The target is an S1 motif domain-containing protein from Terrisporobacter, possibly one domain of it: MIIKYTEEDIVSMEIMNKIFCKGTIMTIGGDRIPLKLPGTYILELGYEGNKYEINDKEIFDSYEVGQFIKLKLVESLDQNRNIIKYDLLKLK

The starting binder is a nanobody: QVQLQESGGGLVQAGGSLRLSCAASGSGSSIRGMGWYRQAPGKQREFVAISVEEQRYYAGSVKGRFTISRDNAKNTVYLQMNSLEPEDTAVYYCNVIKGNTQYWGQGTQVTVSA

Here is the predicted structure of the unmutated complex.
């Protein structure tokens, strides 16, 4: 995965789904190490035919499915303009 | 879906060092944890190290020799492997926890010769 372009824009995204994942303790390895996994507050978002997600409790508590939210979208793209990775940032 | 790209494996003499890298595609904010497992021939896959927030855990067999680190801006986890021993020879797999799902890399071979 080679980044060729980085683009930013302020976009309006539709909230398509909300998924709460409860925090939990996972045991790992033969030593049974207790690993504390944090809870997550995931919003699945739609924009121009692409799926995005953000993990943010404040947004999760403030928005419902079907509503739109304005966010700063920062995308890293390959040579064919496929999305490699992205960040969603709250506006002030 | 998360795509994982591992690198940094290879052949090294005992006492040497290697650094593994694993980059995850997509959004980093939903990643709960990133870590490493390994599987030697004829053995079960075993835990090596994991990073979750401020927590860093290691298998007893690698503690003090291996260091896990994470670059959240790049969605990337690293494993610095020092003082390598022939017993560390294995395929090393990147592990990413996102939501309630674990994702696995294709694996990278680490071979430590005597």
């Amino acid at each position: 995965m080679i980044i060729k372009y980085t683009e930013e824009d302020i976009v309006s995204m539709e909230i398509m789904n909300k998924i709460f994942c409860k925090g939990t303790i996972m045991t790992i390895g033969g030593d049974r190490i207790p690993l504390k996994l944090p809870g997550t507050y995931i919003l699945e978002l739609g924009y121009e035919g692409n799926k995005y997600e953000i993990n943010d409790k404040e947004i999760f508590d403030s928005y419902e499915v079907g509503q739109f939210i304005k966010l700063k979208l920062v995308e890293s793209l390959d040579q064919n303009r496929n999305i490699i990775k992205y960040d969603l940032l709250k506006l002030k | 879906q998360v795509q994982l790209q591992e690198s940094g494996g290879g052949l090294v003499q005992a006492g040497g060092s290697l650094r593994l890298s694993c980059a995850a595609s997509g959004s980093g904010s939903s990643i709960r944890g990133m870590g490493w497992y390994r599987q030697a021939p004829g053995k079960q896959r075993e835990f090596v190290a994991i990073s979750v927030e401020e927590q860093r855990y290691y298998a007893g067999s690698v503690k003090g020799r291996f260091t896990i680190s994470r670059d959240n801006a790049k969605n990337t986890v690293y494993l610095q492997m020092n003082s390598l021993e022939p017993e560390d020879t294995a395929v090393y797999y990147c592990n990413v926890i996102k939501g309630n799902t674990q994702y696995w890399g294709q694996g990278t071979q680490v071979t430590v010769s005597a």

The site consists mostly of target strands, with hydrophobic Ile28, Ile33, Leu35 and Leu37 and polar Glu53 and Asn55. Numbering is sequential along each chain, not by an antibody scheme. Replaced residues are always the binder's, and their contact partners the target's. All structures and binding changes here are predicted, not measured.

Are serine 30 to glycine and arginine 32 to glutamine, in CDR1, gain-of-affinity replacements? Ser30 hydrogen-bonds to target Glu53; Arg32 bonds to the Lys22 and Pro38 backbones and touches Thr40.

Result: Yes, predicted affinity improves, making this variant the current lead. Gln32 keeps the Pro38 bond and lies against Leu37, Pro38 and Thr40, while binder Asn100 takes over the Lys22 bond. Smaller residues may seat better, though neither earns separate credit.

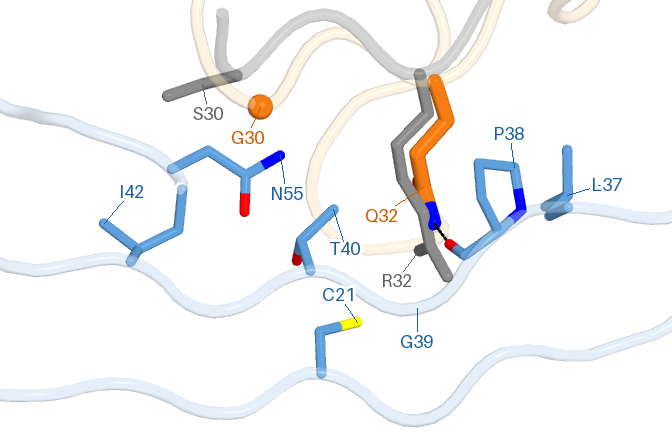
Serine 30 to glycine and arginine 32 to glutamine (old gray, new orange), near target Leu37, Pro38 and Thr40 (blue). These views use one predicted model apiece and draw its polar contacts as dashes; the description keeps to bonds found in a majority of the models.

Is asparagine 100 to serine better, worse or the same for binding? Besides bonding to Lys22, this CDR3 residue touches Cys21 and Thr24.

Result: Worse, as predicted binding falls. Serine only grazes Thr24 and is probably too short to reach the Lys22 backbone.

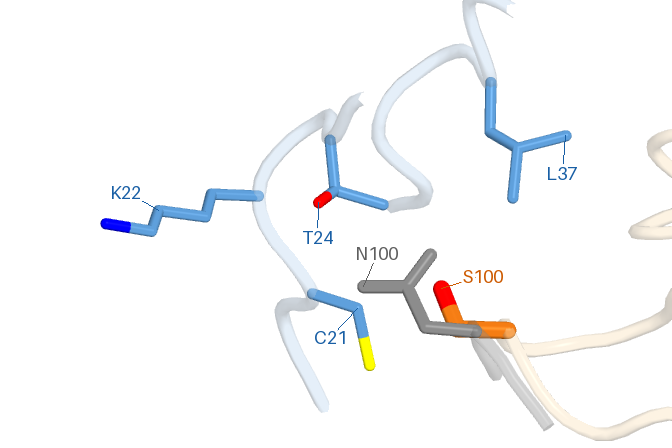
Asparagine 100 to serine, near target Cys21, Lys22 and Thr24.

Can valine 52 to leucine, in CDR2, be regarded as beneficial? Val52 rests on Leu35 and Leu37.

Result: No, it is predicted to be highly detrimental. Leucine keeps only Leu35, suggesting that its longer shape fits poorly.

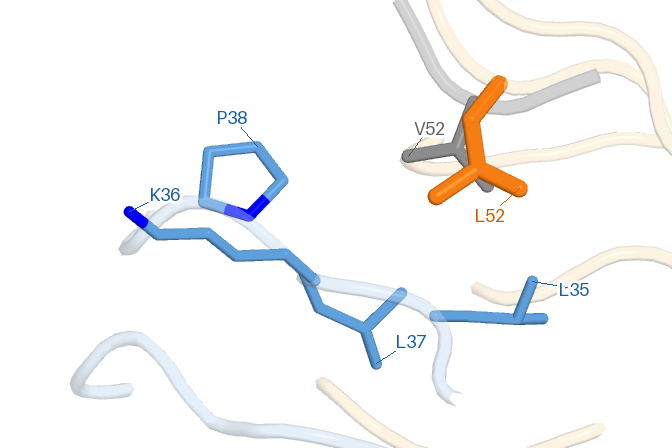
Valine 52 to leucine, near target Leu35 and Leu37.

Do tyrosine 57 to glycine and glycine 99 to aspartate raise binding? Tyr57 covers Ile33 and Leu35; Gly99 brushes Cys21.

Result: They don't; computed binding drops sharply. No reliable pose emerges, so blaming the lost ring or the added charge is conjecture.

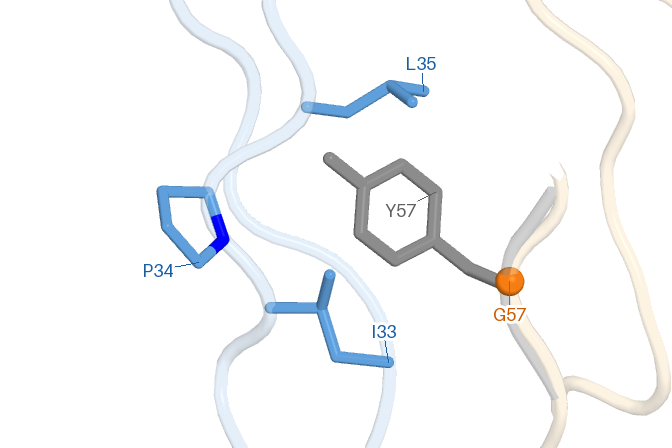
Tyrosine 57 to glycine, overlaid on the earlier pose, near target Ile33 and Leu35.

Is glycine 99 to leucine a gain-of-affinity replacement? Gly99 offers Cys21 no side chain.

Result: Yes, modelled affinity improves, and this becomes the current lead. Leucine nestles against Cys21 and Ile42, probably burying nonpolar surface that glycine leaves open.

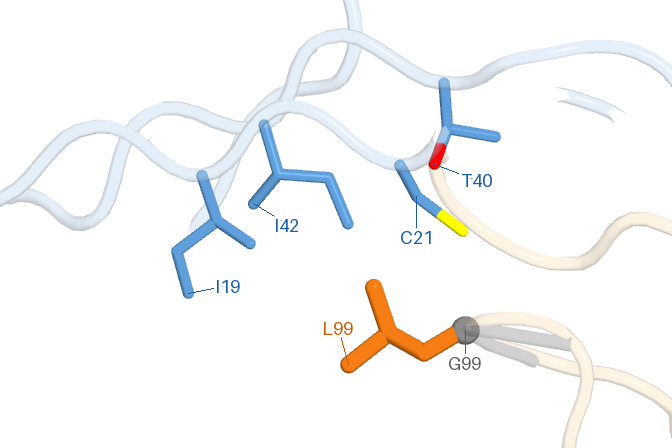
Glycine 99 to leucine, near target Cys21 and Ile42.

Is glycine 30 to lysine better, worse or the same? Gly30 skims Thr40, Ile42, Glu53 and Asn55.

Result: Far worse in predicted binding. Lysine meets Asn55, while neighbouring CDR1 residues lose contacts with Ile54, Ile84 and Tyr86. There seems to be little room here.

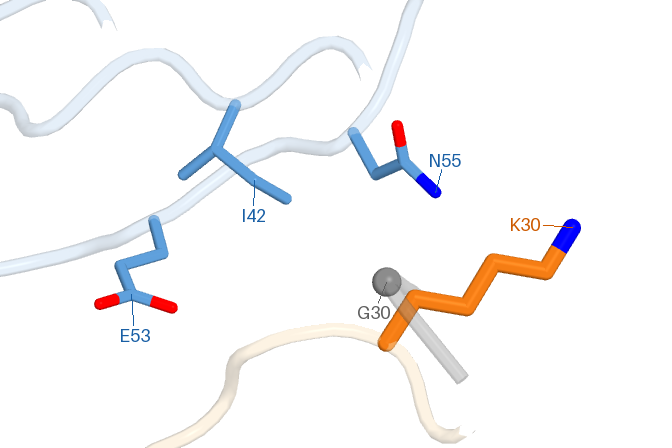
Glycine 30 to lysine, near target Ile42, Glu53 and Asn55.

Can serine 27 to glutamine with isoleucine 50 to valine be considered beneficial? Ser27 touches Tyr86, and Ile50 touches Leu35.

Result: No, the pair is predicted to be inconsequential and is not kept. Gln27 moves to target Glu53 and Val50 adds Ile28, perhaps offsetting lost hydrogen bonds to Asn55, Ile84 and Lys85.

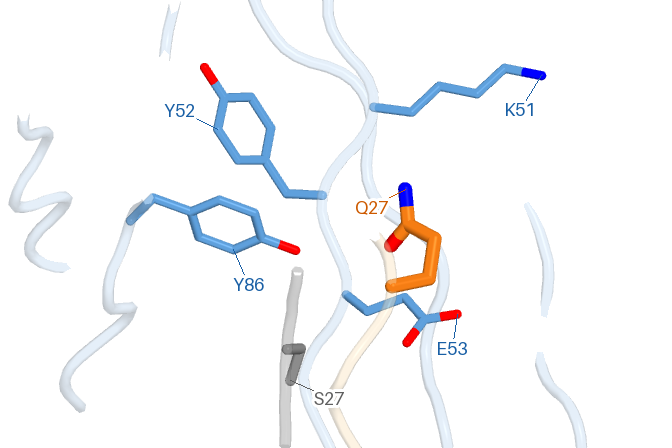
Serine 27 to glutamine, near target Glu53 and Tyr86, with the old binder on the new pose.

Do serine 29 to leucine and tyrosine 57 to aspartate raise binding? Ser29 touches Ile54 and hydrogen-bonds with Asn55; Tyr57 spans Ile33 and Leu35.

Result: They don't; predicted binding is much lower. Leu29 contacts Ile42, Glu53 and Ile54 without the Asn55 bonds, and Asp57 loses Leu35. A carboxylate probably suits that hydrophobic patch poorly, though either replacement could be responsible.

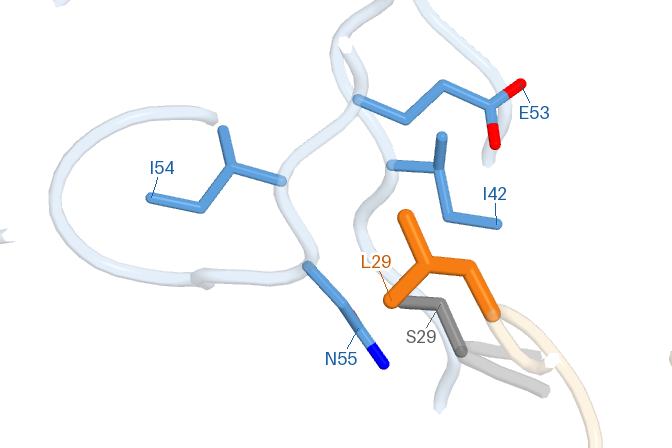
Serine 29 to leucine, near target Ile54 and Asn55, with the old binder on the new pose.

Do glycine 30 to aspartate and isoleucine 50 to tryptophan bring a gain in affinity? Gly30 lies near target Glu53, and Ile50 on Leu35.

Result: No, they greatly reduce computed affinity. Asp30 touches Ile42 but puts its negative charge beside Glu53, a likely repulsion. Tryptophan, despite its bulk, still contacts only Leu35.

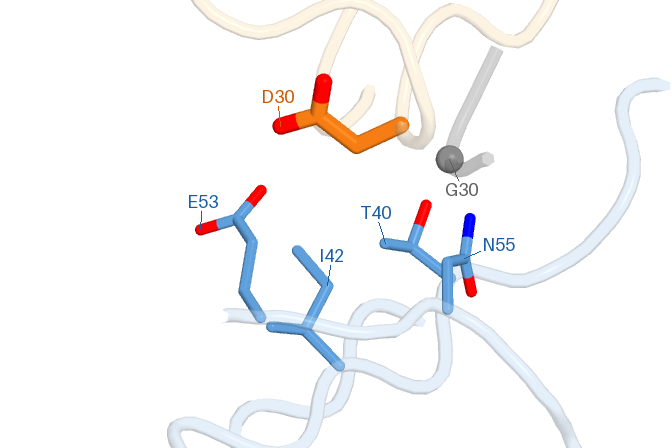
Glycine 30 to aspartate, near target Ile42 and Glu53.

Is isoleucine 50 to leucine better, worse or the same as the current lead? Ile50 leans on Leu35.

Result: Worse, by prediction. Leucine retains Leu35, while binder Gln32 loses Thr40. The contacts explain little, though side-chain branching may matter.

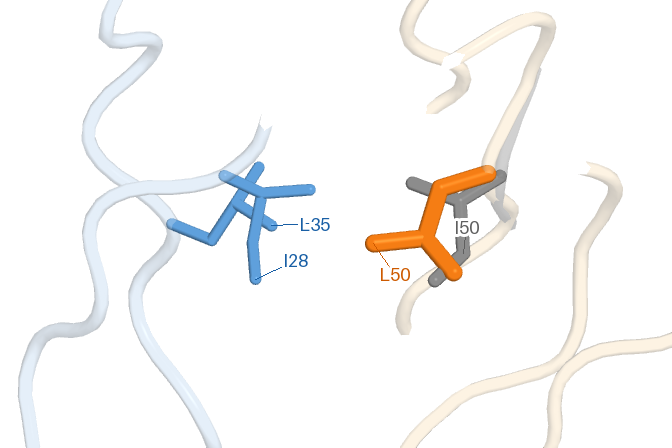
Isoleucine 50 to leucine, near target Ile28 and Leu35.

Can isoleucine 50 to threonine with leucine 99 to tyrosine be regarded as beneficial? Ile50 meets Leu35; Leu99 meets Cys21 and Ile42.

Result: No, the modelled effect is strongly detrimental. Thr50 touches Ile28 and Leu35. Tyr99 keeps Ile42 and bonds to target Glu53, but both it and binder Asn100 lose Cys21, which may outweigh the new bond.

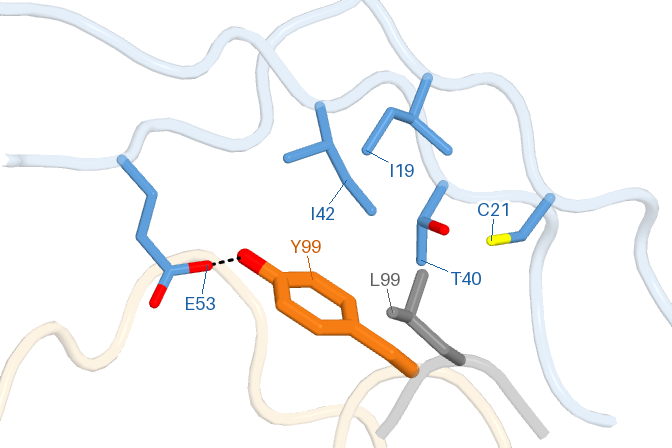
Leucine 99 to tyrosine, near target Cys21, Ile42 and Glu53.

Do serine 27 to asparagine and leucine 99 to threonine raise binding? Ser27 contacts Tyr86; Leu99 bridges Cys21 and Ile42.

Result: They don't; they lower predicted binding. Asn27 adds a bond to the target's Glu53 backbone, but Thr99 loses Ile42, plausibly because it is shorter.

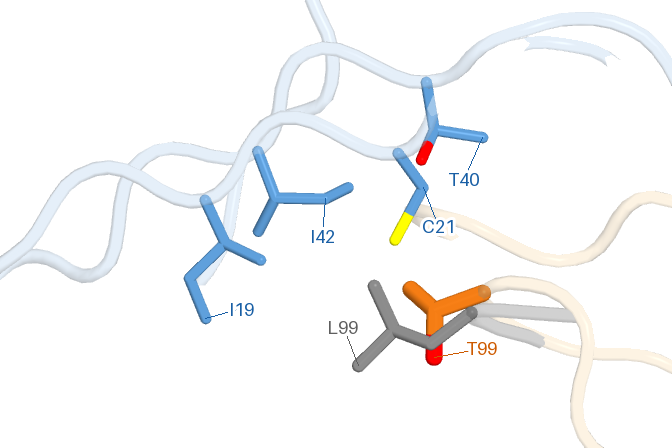
Leucine 99 to threonine, near target Cys21 and Ile42.

Is threonine 101 to leucine a gain-of-affinity replacement? Thr101 has no consistent target contact.

Result: No, expected affinity is essentially unchanged, and threonine stays. Leucine finds no partner either, which likely explains the indifference.

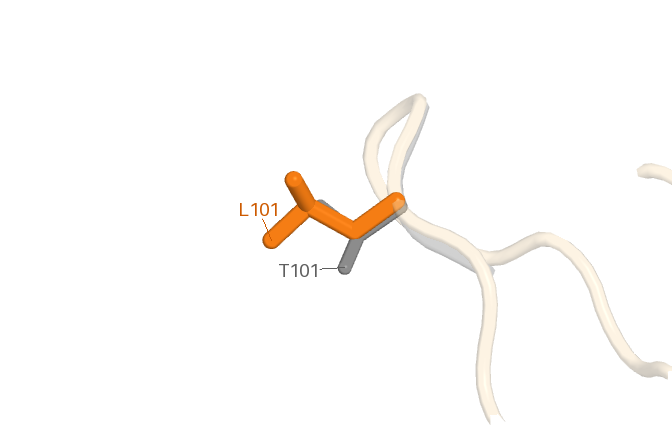
Threonine 101 to leucine, with no target residue near enough to draw.

Is glycine 26 to arginine with serine 27 to threonine better, worse or the same? Gly26 makes backbone bonds with Ile84 and Tyr86, and Ser27 touches Tyr86.

Result: About the same in computed binding, so neither is kept. Arg26 merely brushes Met1 and Ile83, and Thr27 grazes target Glu53. The old contacts appear dispensable.

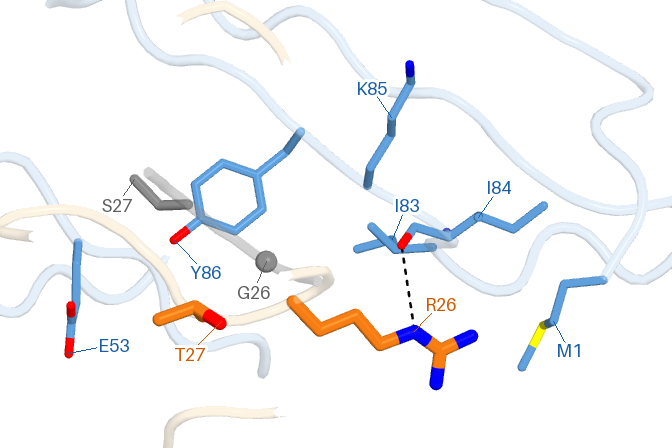
Glycine 26 to arginine and serine 27 to threonine, near target Glu53, Ile84 and Tyr86.

Can serine 29 to histidine with tyrosine 57 to asparagine be considered beneficial? Ser29 engages Ile54 and Asn55; Tyr57 covers Ile33 and Leu35.

Result: No, it is predicted to be detrimental. His29 touches target Ile42, Glu53, Ile54 and Asn55 and bonds to the Glu53 backbone, but Asn57 loses Leu35. The missing ring may cost more than histidine supplies.

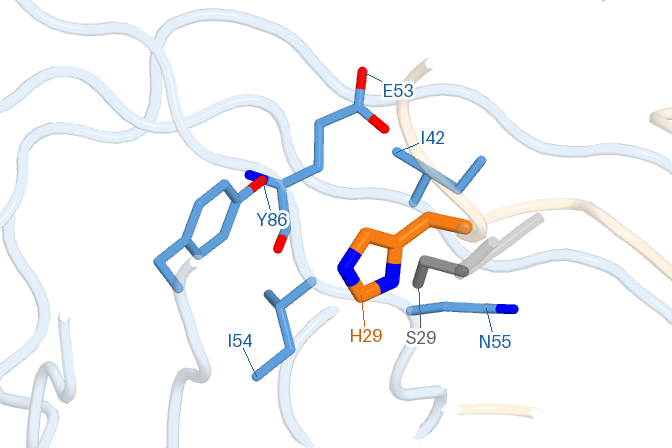
Serine 29 to histidine, near target Glu53, Ile54 and Asn55, with the old binder on the new pose.

Do glycine 28 to valine and serine 29 to alanine raise binding? Gly28 has no steady partner; Ser29 touches Ile54 and bonds with Asn55.

Result: They do in the prediction, and this becomes the current lead. Ala29 sits against target Glu53 and Ile54, bonding to Glu53 through its own backbone. Val28 hardly reaches that glutamate, while binder Ser27 gains a bond to it. Contacts with target residues 84 to 86 disappear, suggesting that CDR1 trades them for a better hold on Glu53. Either replacement could drive this.

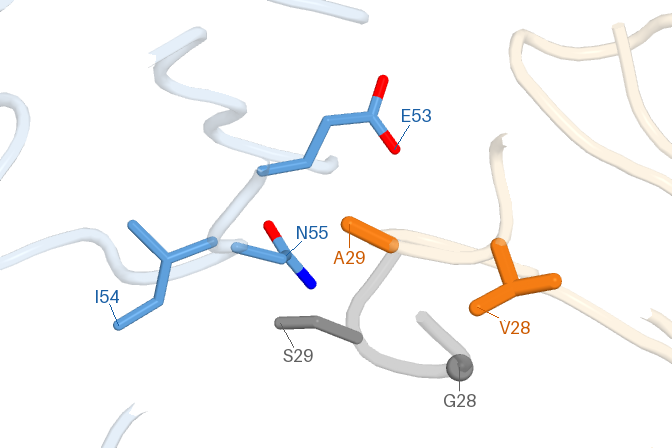
Glycine 28 to valine and serine 29 to alanine, near target Glu53, Ile54 and Asn55.

Are glycine 30 to alanine and leucine 99 to aspartate gain-of-affinity replacements? Gly30 skims Thr40, Ile42 and Asn55; Leu99 rests on Cys21.

Result: No, they reduce predicted affinity. Ala30 meets Ile42, Asp99 scarcely reaches Cys21, and binder Lys98 loses its salt bridge to target Glu53. Crowding and lost hydrophobic contact may both contribute.

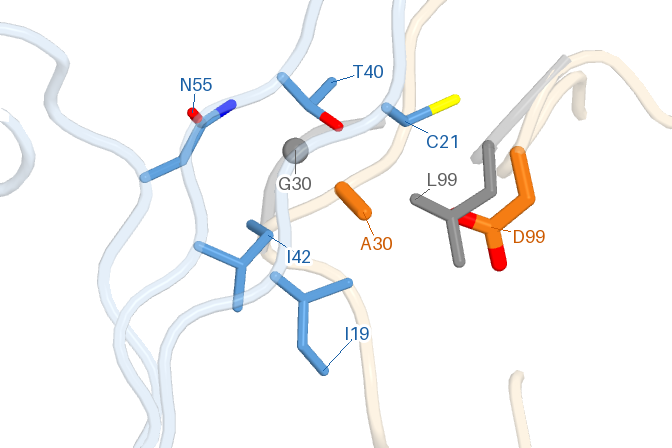
Glycine 30 to alanine and leucine 99 to aspartate, near target Cys21 and Ile42.

Is tyrosine 58 to phenylalanine with isoleucine 97 to leucine better, worse or the same? Tyr58 grazes Ile33; Ile97 contacts Met26 and Leu37.

Result: Much the same in modelled binding, and the current lead stands. Both new residues keep those contacts, probably because their chemistry changes little.

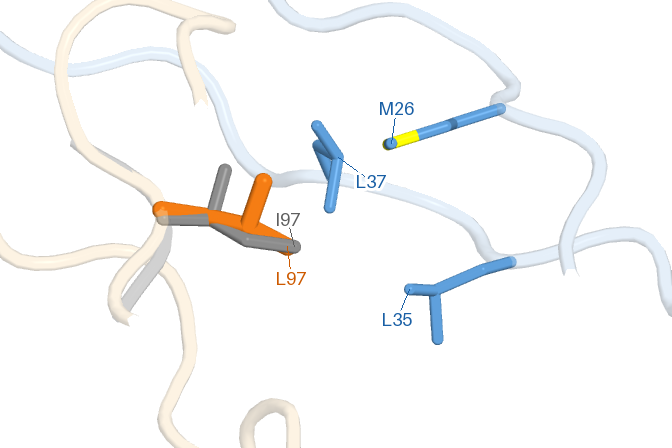
Isoleucine 97 to leucine, near target Met26, Leu35 and Leu37.

The best design carries Val28, Ala29, Gly30, Gln32 and Leu99, and is predicted to bind far better than the start: QVQLQESGGGLVQAGGSLRLSCAASGSVAGIQGMGWYRQAPGKQREFVAISVEEQRYYAGSVKGRFTISRDNAKNTVYLQMNSLEPEDTAVYYCNVIKLNTQYWGQGTQVTVSA

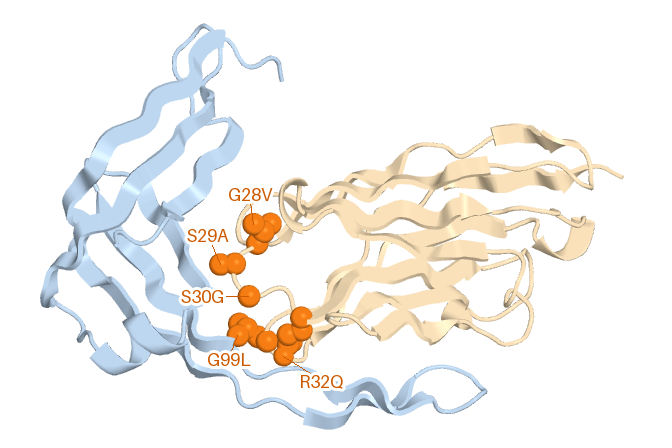
The final complex, with the target pale blue, the binder pale orange and the changed side chains as orange spheres.

What does this target want from a binder? The predictions favor hydrophobic cover for its strands: binder Phe47 on Ile28 and Ile33, Ile50 and Val52 on Leu35, Tyr57 across Ile33 and Leu35, and isoleucine or leucine at 97 on Met26 and Leu37. In CDR3 they also favor nonpolar Leu99 against Cys21, Asn100 reaching the Lys22 backbone, and positive Lys98 opposite target Glu53. In CDR1 they prefer small Ala29 and Gly30, hydrogen bonds to that same glutamate, and Gln32 bonding to the Pro38 backbone.

They disfavor lysine at binder position 30, leucine at 50 or 52, and serine at 100. Paired replacements suggest, less certainly, avoiding other side chains at 30, loss of the ring at 57, and polar or aromatic residues at 99.